# Exploring a nanobody interface with a YhbY family protein

Target, a putative RNA-binding protein of the YhbY family from Bacillota, possibly a single domain: MLTNKQKKYLRSEAHSLNPIFQIGKDGTSTKQINSINDALKVKELIKVKLLGTCPQSINEVSIDICSKTRAEVVHIIGHTIILYKQSEKRIYKLP

Starting nanobody: QVQLQESGGGLVQAGGSLRLSCAASGTISNLLYMGWYRQAPGKERELVAGIFLTGRTIYADSVKSRFTISRDNAKNTVYLQMNSLKPEDTAVYYCAAVSVSKPVDFYWGQGTQVTVSS

The two are predicted to dock like this:
């Protein structure tokens, strides 16, 4: 589980990133979850944005993704979720 | 601020049943979600079942017809009824809860062992 110091570090690192996933009318489908998990393996730190058509709340989307991928929420701002999952590559050196 | 205590684990023969309980205490007025996760030796932790404050449920495919999650909001307790248990259900079962605080934080119990013998 990430510490507050680690979350602050990751939030700073995520500042310049653009969302690479949009969650729309179909919500967090199995296909979308699998794609998110694959991206976490490569990038470790990603942003996911909820579109206005998404039938789930941002908290529900966050829980579903974390439950199925074992990612952790770094931060939620507006309609964007910042997710982290350590990979074999160890791209981010957590403080 | 949220503490979770699992109970109901143990040794059971294949085909048997167990009921797990998880009581939440502390700052519990904001619990959006409670769920059960499990981790078998040499495997990663996986979702078993979850229930949202709205009553919506989610289940892993491997347990969907055999396990039932329920929630007693008056007792701040979530239950997992596990029927038709199989040796592959052997794992440590963890209770989890999510507050509506920002960021979304998972709170975890200490786990309870479930062992299914053939």
């Amino acid at each position: 589980m990430l510490t507050n110091k680690q979350k602050k570090y990751l939030r700073s690192e995520a500042h310049s990133l653009n969302p690479i996933f949009q969650i729309g009318k179909d919500g967090t489908s199995t296909k979308q979850i699998n794609s998110i998990n694959d991206a976490l393996k490569v990038k470790e730190l990603i942003k996911v944005k909820l579109l206005g058509t998404c039938p789930q709340s941002i908290n529900e989307v966050s829980i579903d993704i974390c439950s199925k991928t074992r990612a952790e929420v770094v931060h939620i701002i507006g309609h964007t979720i910042i997710l982290y999952k350590q990979s074999e590559k160890r791209i981010y050196k957590l403080p | 601020q949220v503490q979770l205590q699992e109970s109901g684990g143990g040794l059971v023969q294949a085909g048997g049943s167990l009921r797990l309980s998880c009581a939440a205490s502390g700052t519990i007025s904001n619990l959006l979600y409670m769920g059960w996760y499990r981790q078998a030796p040499g495997k990663e932790r996986e979702l078993v079942a979850g229930i949202f404050l709205t009553g919506r449920t989610i289940y892993a495919d491997s347990v969907k017809s055999r396990f039932t999650i329920s929630r007693d909001n008056a007792k701040n307790t979530v239950y997992l009824q596990m029927n038709s248990l199989k040796p592959e259900d052997t794992a440590v079962y963890y209770c989890a809860a999510v507050s509506v605080s920002k960021p979304v934080d998972f709170y975890w119990g200490q786990g309870t062992q479930v062992t299914v013998s053939s």

The site centres on a target helix bearing N59, E60, I63, D64, C66 and S67. Binder residues L32, Y33, F52, V98 and F106 gather around the hydrophobic I63, while binder R56, E44 and D105 form salt bridges with target E60, R70 and K7, respectively. Nanobody numbering is sequential along the chain.

All structures and binding effects here are model predictions, and experiments might show otherwise. Each round makes replacements in the parent sequence, the best binder so far, and they carry forward only if predicted binding improves.

## Round 1: P103H

Could P103H boost the binder's affinity for the target?

Prediction: No, it likely reduces binding sharply. P103, in CDR3, only grazes target K7 and V73 to H75, yet histidine leaves no reliable pose. Such light contacts do not explain the loss.

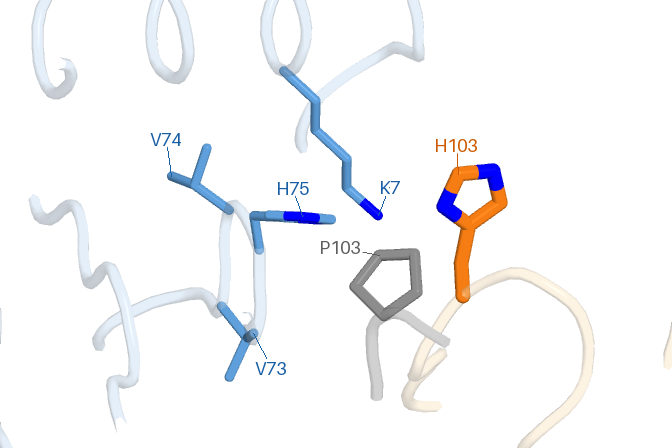
P103H near target K7, V73, V74 and H75, with the old side chain gray, the new one orange and target residues blue. Dashes in these pictures mark polar contacts in a single prediction; some don't hold up in repeat predictions, and the text doesn't count them.

## Round 2: P103G and F106W

How would binding shift if the binder took on P103G and F106W?

Prediction: It would likely weaken. Glycine has no lasting target contact, while W106 in CDR3 keeps phenylalanine's contacts with target I63 and C66. Binder R56 even gains a salt bridge to target D64, so a more flexible loop may be the cost.

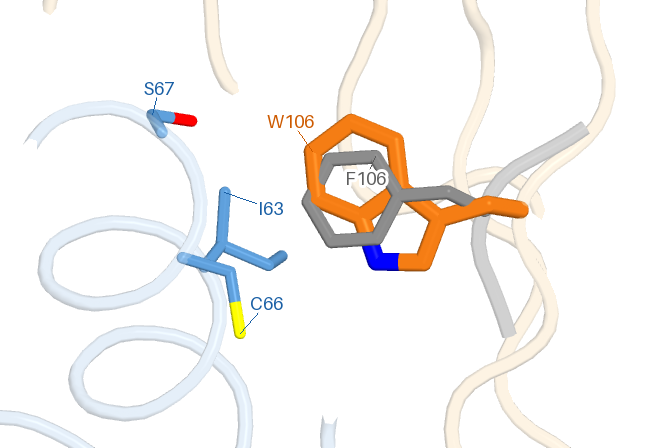
F106W beside target I63, C66 and S67.

## Round 3: F52R

Is the effect of F52R on affinity positive, negative or null?

Prediction: Strongly negative. The F52 ring in CDR2 rests on target E60 and I63, and arginine gives no dependable pose. Despite the acidic neighbourhood, a positive charge seems a poor substitute for that ring.

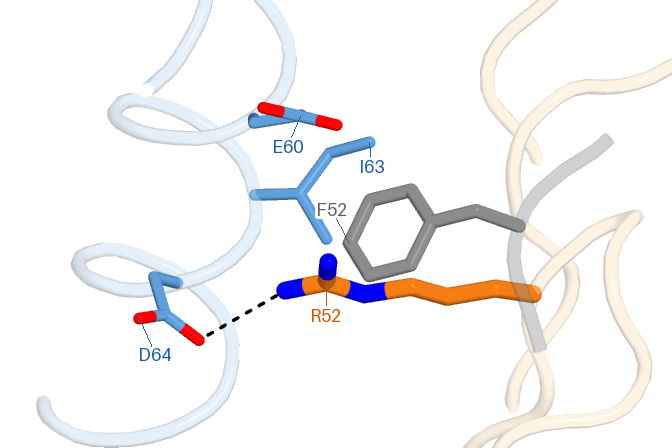
F52R beside target E60, I63 and D64.

## Round 4: V98I

Could V98I improve binding?

Prediction: No, it likely reduces it. The longer CDR3 side chain keeps target I63 and reaches S67, but binder L32 loses target N59, and binder Y37 moves its hydrogen bond to the S67 backbone. The extra bulk may displace its neighbours.

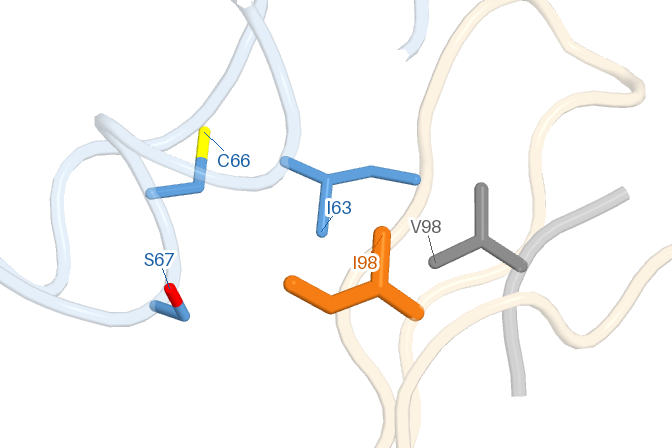
V98I beside target I63, C66 and S67.

## Round 5: F52N, P103Y and V104S

How would binding respond to F52N, P103Y and V104S?

Prediction: It would likely weaken greatly. No credible pose emerges. Small polar residues replace both the ring on target I63 and the valine on target N59 and I76, plausibly costing hydrophobic packing, though the tyrosine may also contribute.

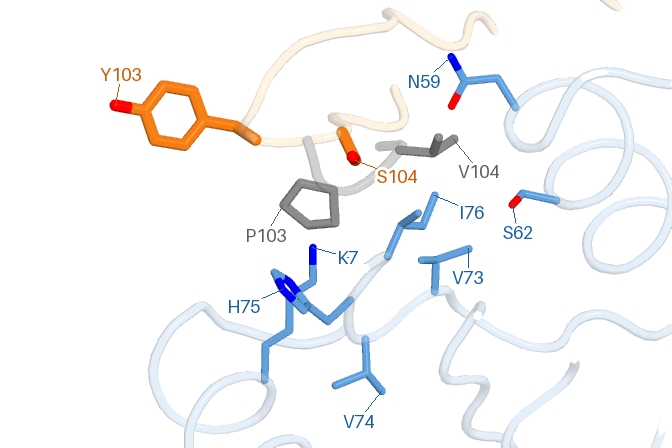
V104S and P103Y overlaid on the parent's pose, near target K7, N59, V74 and I76.

## Round 6: Y33S

Is Y33S positive, negative or null for affinity?

Prediction: Strongly negative. Y33 in CDR1 lies against target I63, and with serine the complex cannot be placed reliably. Serine is probably too small to cover that hydrophobic side chain.

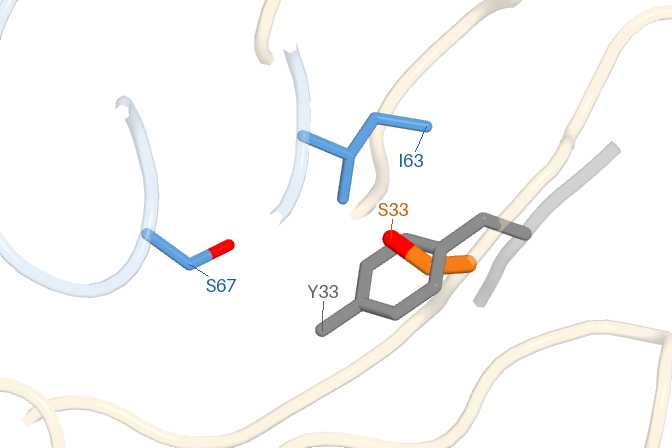
Y33S beside target I63 and S67.

## Round 7: V98A and P103F

Could V98A with P103F strengthen binding?

Prediction: No, it likely reduces binding. A98 still touches target I63, F103 settles against target K7 and V74, and binder T54 gains a hydrogen bond to target E60. These gains leave the decline unexplained, although alanine offers I63 less surface.

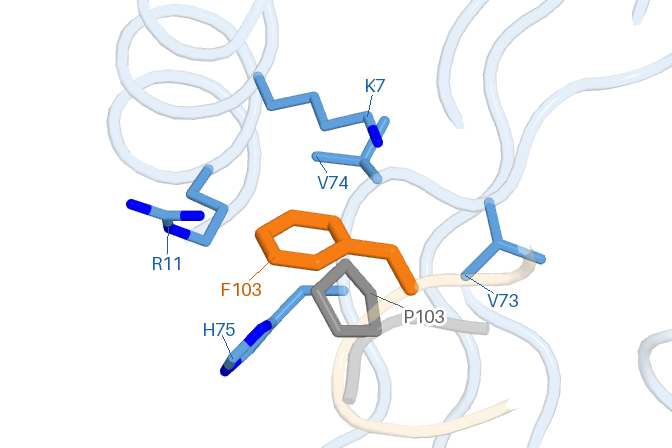
P103F near target K7, R11, V73, V74 and H75.

## Round 8: V98P and V104K

How would binding shift with V98P and V104K?

Prediction: It would likely fall steeply. The valines contact target I63 and N59/I76, respectively, and without them no trustworthy pose is found. Proline may distort CDR3, or lysine may put charge against a hydrophobic patch.

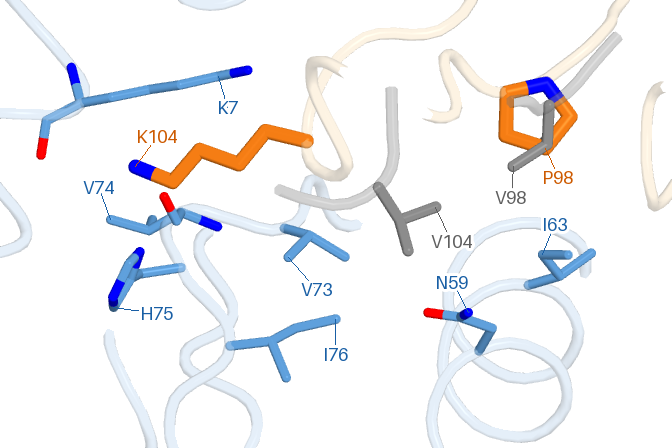
V104K and V98P overlaid on the parent's pose, near target N59, I63 and I76.

## Round 9: R56Q

Is the effect of R56Q positive, negative or null?

Prediction: Negative. Arginine in CDR2 lies along target E60 and pairs with its charge, whereas neutral glutamine only brushes it. Binder F106 also loses target I63. The salt bridge appears worth keeping.

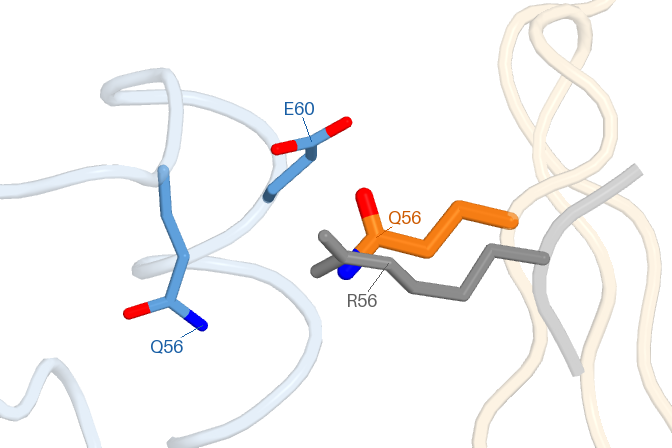
R56Q near target Q56 and E60.

## Round 10: F52W

Could F52W boost affinity?

Prediction: No, it likely reduces it sharply. Tryptophan is also aromatic but yields no reliable pose. Its double ring may not fit where phenylalanine meets target E60 and I63.

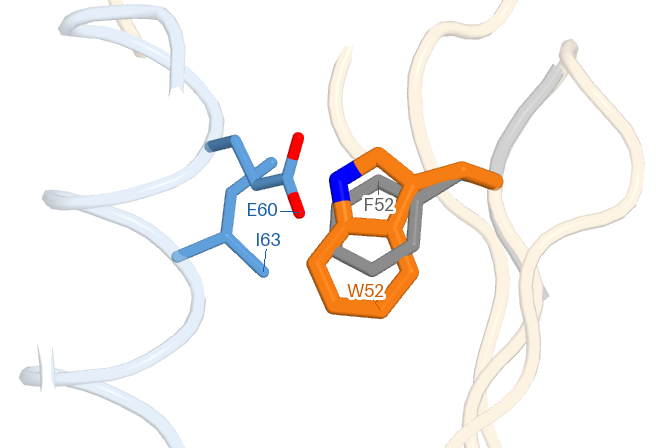
F52W overlaid on the parent's pose, beside target E60 and I63.

## Round 11: P103G and V104I

How would binding change with P103G and V104I?

Prediction: It would probably not shift much. I104 keeps target N59 and I76 and adds S62 and V73, while G103 makes no stable contact and binder F106 loses target I63. Gains and losses may cancel, and the parent sequence stays.

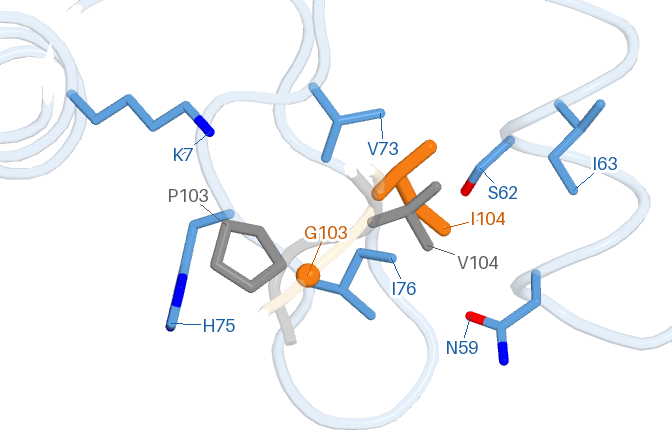
V104I and P103G near target N59, S62, V73 and I76.

## Round 12: I58E and D105Y

Are I58E and D105Y together positive, negative or null?

Prediction: Strongly negative. No convincing pose remains. I58 in CDR2 just reaches target D64, which could repel a glutamate, and D105Y removes the salt bridge to target K7. Their effects cannot be separated.

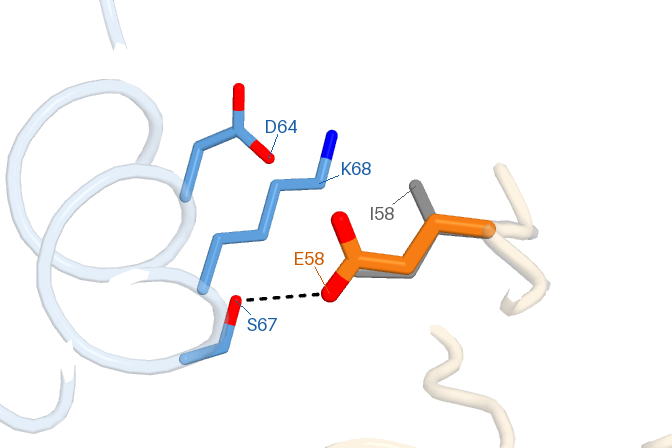
I58E near target D64, S67 and K68.

## Round 13: L32F, F52Y and D105T

Could L32F, F52Y and D105T boost binding?

Prediction: Yes, they likely do, and all three enter the parent sequence. F32 in CDR1 adds target E60 to leucine's contacts with N59 and I63. Y52 preserves the ring packing and hydrogen-bonds to target D64 and the backbone of E60 and D64, while binder R56 gains a salt bridge to D64. T105 gives up the bridge to target K7. The closer fit along the helix probably outweighs that loss, but no single replacement can be credited.

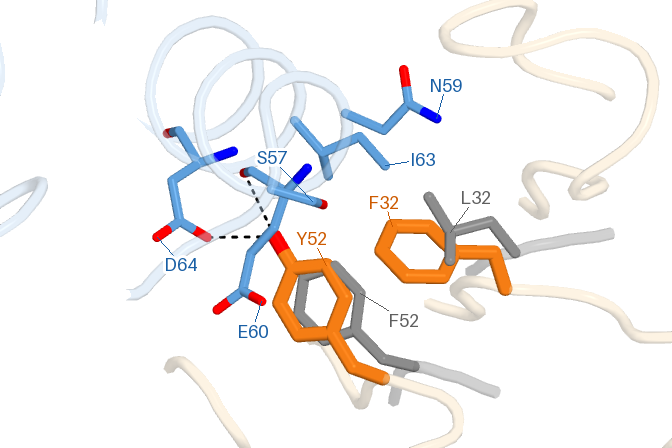
F52Y and L32F beside target N59, E60, I63 and D64.

## Round 14: F32H, Y33I and Y52V

How would binding shift if the binder took on F32H, Y33I and Y52V?

Prediction: It would likely weaken greatly. The pose becomes uncertain. Of the rings around target I63, one turns more polar and the others give way to aliphatic groups, and valine cannot make the hydrogen bonds of Y52.

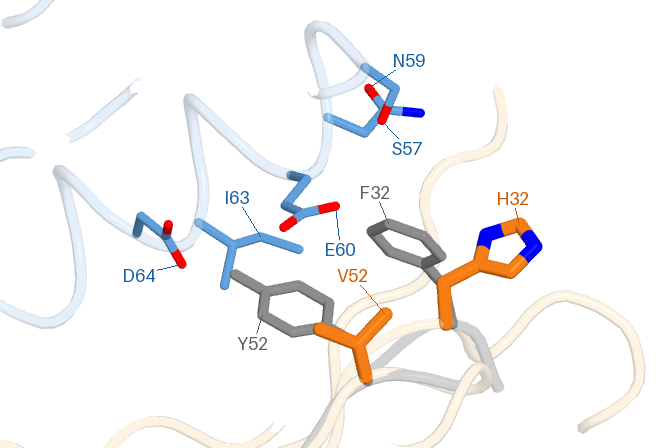
Y52V and F32H overlaid on the parent's pose, near target N59, E60, I63 and D64.

## Round 15: F32E, Y33F and R56N

Is the effect of F32E, Y33F and R56N positive, negative or null?

Prediction: Strongly negative. F33 holds target I63 and adds S67, but E32 keeps only I63, N56 loses the salt bridges to target E60 and D64, and binder Y52 no longer bonds to D64. Adding negative charge and removing positive charge probably suits this acidic surface badly.

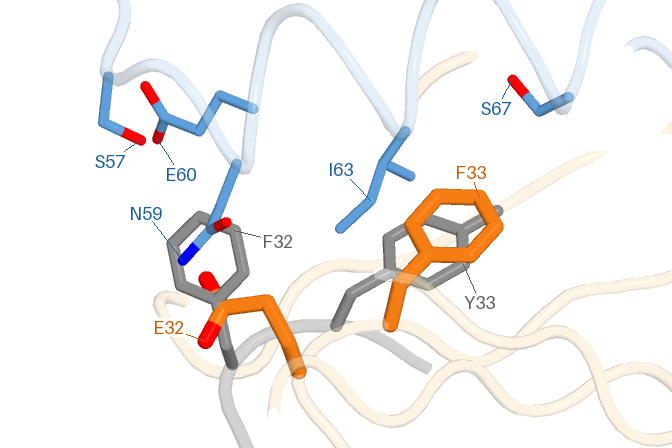
F32E and Y33F near target N59, E60, I63 and S67.

## Round 16: Y33L, Y52W and P103Y

Could Y33L, Y52W and P103Y raise affinity?

Prediction: No, they likely lower it sharply. There is no dependable pose. Leucine removes a ring from target I63, and tyrosine replaces a proline that now skims target N59. Tryptophan at 52 lacks the hydroxyl and may again be too bulky, as in round 10.

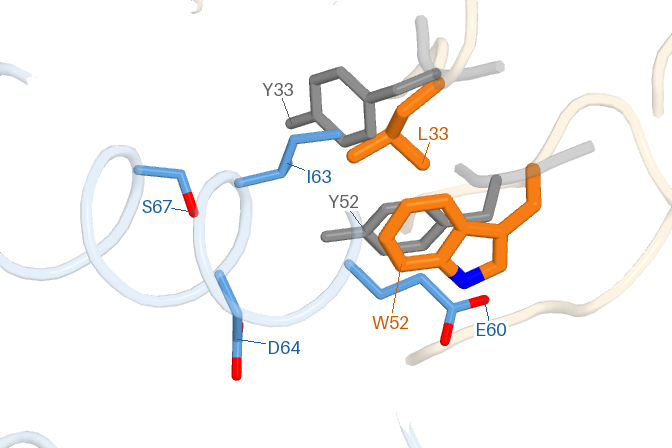
Y52W and Y33L near target E60, I63, D64 and S67.

## Round 17: F106W

How would binding respond to F106W alone?

Prediction: It would probably strengthen, so W106 joins the parent sequence. Both rings contact target I63, and binder V100 now meets target N59. The larger ring may fill the interface better. Round 2 may have differed because of P103G or the earlier parent sequence.

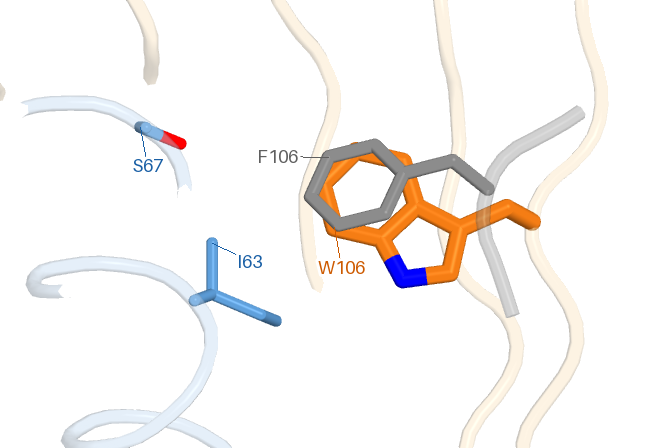
F106W beside target I63 and S67.

## Round 18: Y33N, V98I and V100F

Are Y33N, V98I and V100F positive, negative or null together?

Prediction: Strongly negative. No reliable pose survives. Asparagine takes a ring away from target I63, while larger side chains may crowd the places where the valines meet target I63 and N59.

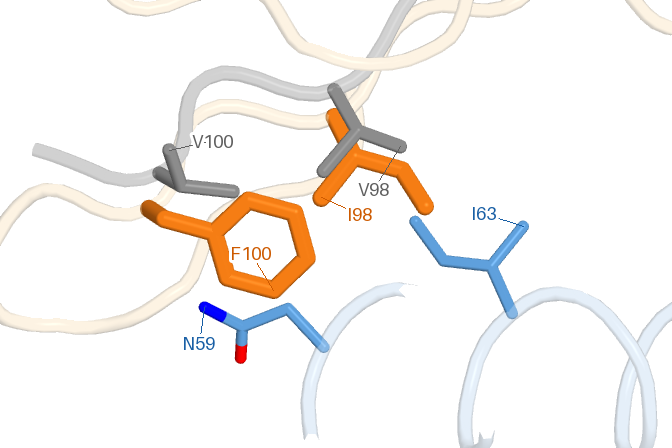
V100F and V98I overlaid on the parent's pose, near target N59 and I63.

## Round 19: Y33W and V104I

Could Y33W with V104I boost binding?

Prediction: Yes, it likely does, and both are kept. W33 spans target I63 and S67, and binder W106 moves from I63 to C66 and S67. Binder Y37 now bonds to the S67 backbone. V104 only brushes target N59, and I104 extends that light touch to S62, V73 and I76. Broader coverage of the helix may explain the gain, though neither replacement is isolated.

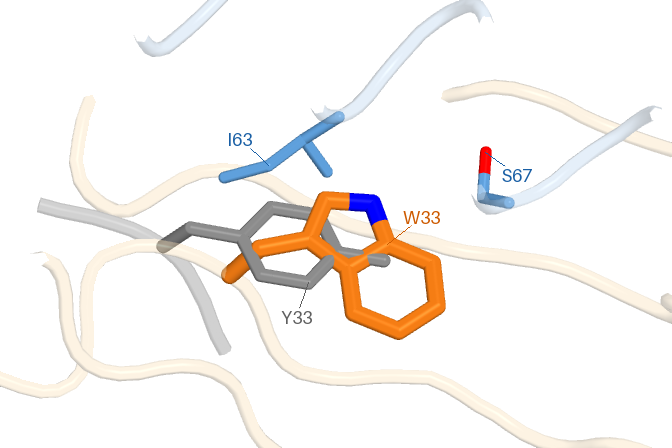
Y33W beside target I63 and S67.

## What this target wants from a binder

The best design carries L32F, Y33W, F52Y, V104I, D105T and F106W. Its modelled interface is confident, and it is predicted to bind far better than the starting nanobody.

Final sequence: QVQLQESGGGLVQAGGSLRLSCAASGTISNLFWMGWYRQAPGKERELVAGIYLTGRTIYADSVKSRFTISRDNAKNTVYLQMNSLKPEDTAVYYCAAVSVSKPITWYWGQGTQVTVSS

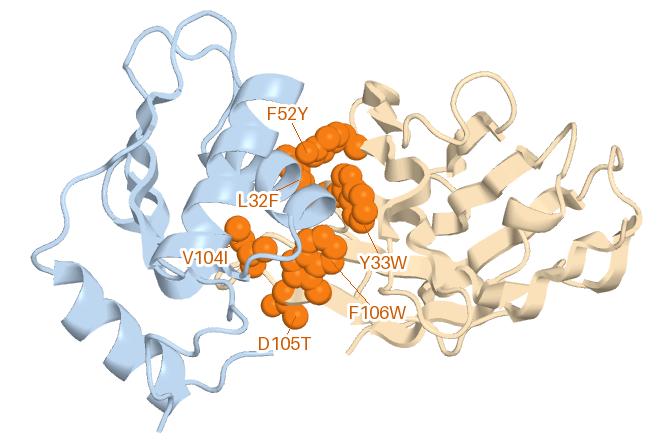
The final complex, with the target pale blue, the binder pale orange and side chains that differ from the start as orange spheres.

The predictions favor aromatic cover for the target helix: binder F32, W33 and Y52 around target I63, with the compact V98 alongside and W106 over target C66 and S67. The acidic target residues E60 and D64 suit the positive charge of binder R56 and the hydroxyl of Y52. Binder V100 meets target N59, and the framework contributes through Y37 and L47 at target S67 and the R45 backbone at target R70. The salt bridge to target K7 appears dispensable.

The predictions weigh against non-aromatic residues at binder position 33, tryptophan or non-aromatic residues at 52, resizing V98 and neutralizing R56. Acidic residues at 32 or 58 also fare poorly, though only combinations test them. Proline remains the safest choice at 103, where no variant with a replacement improves predicted binding.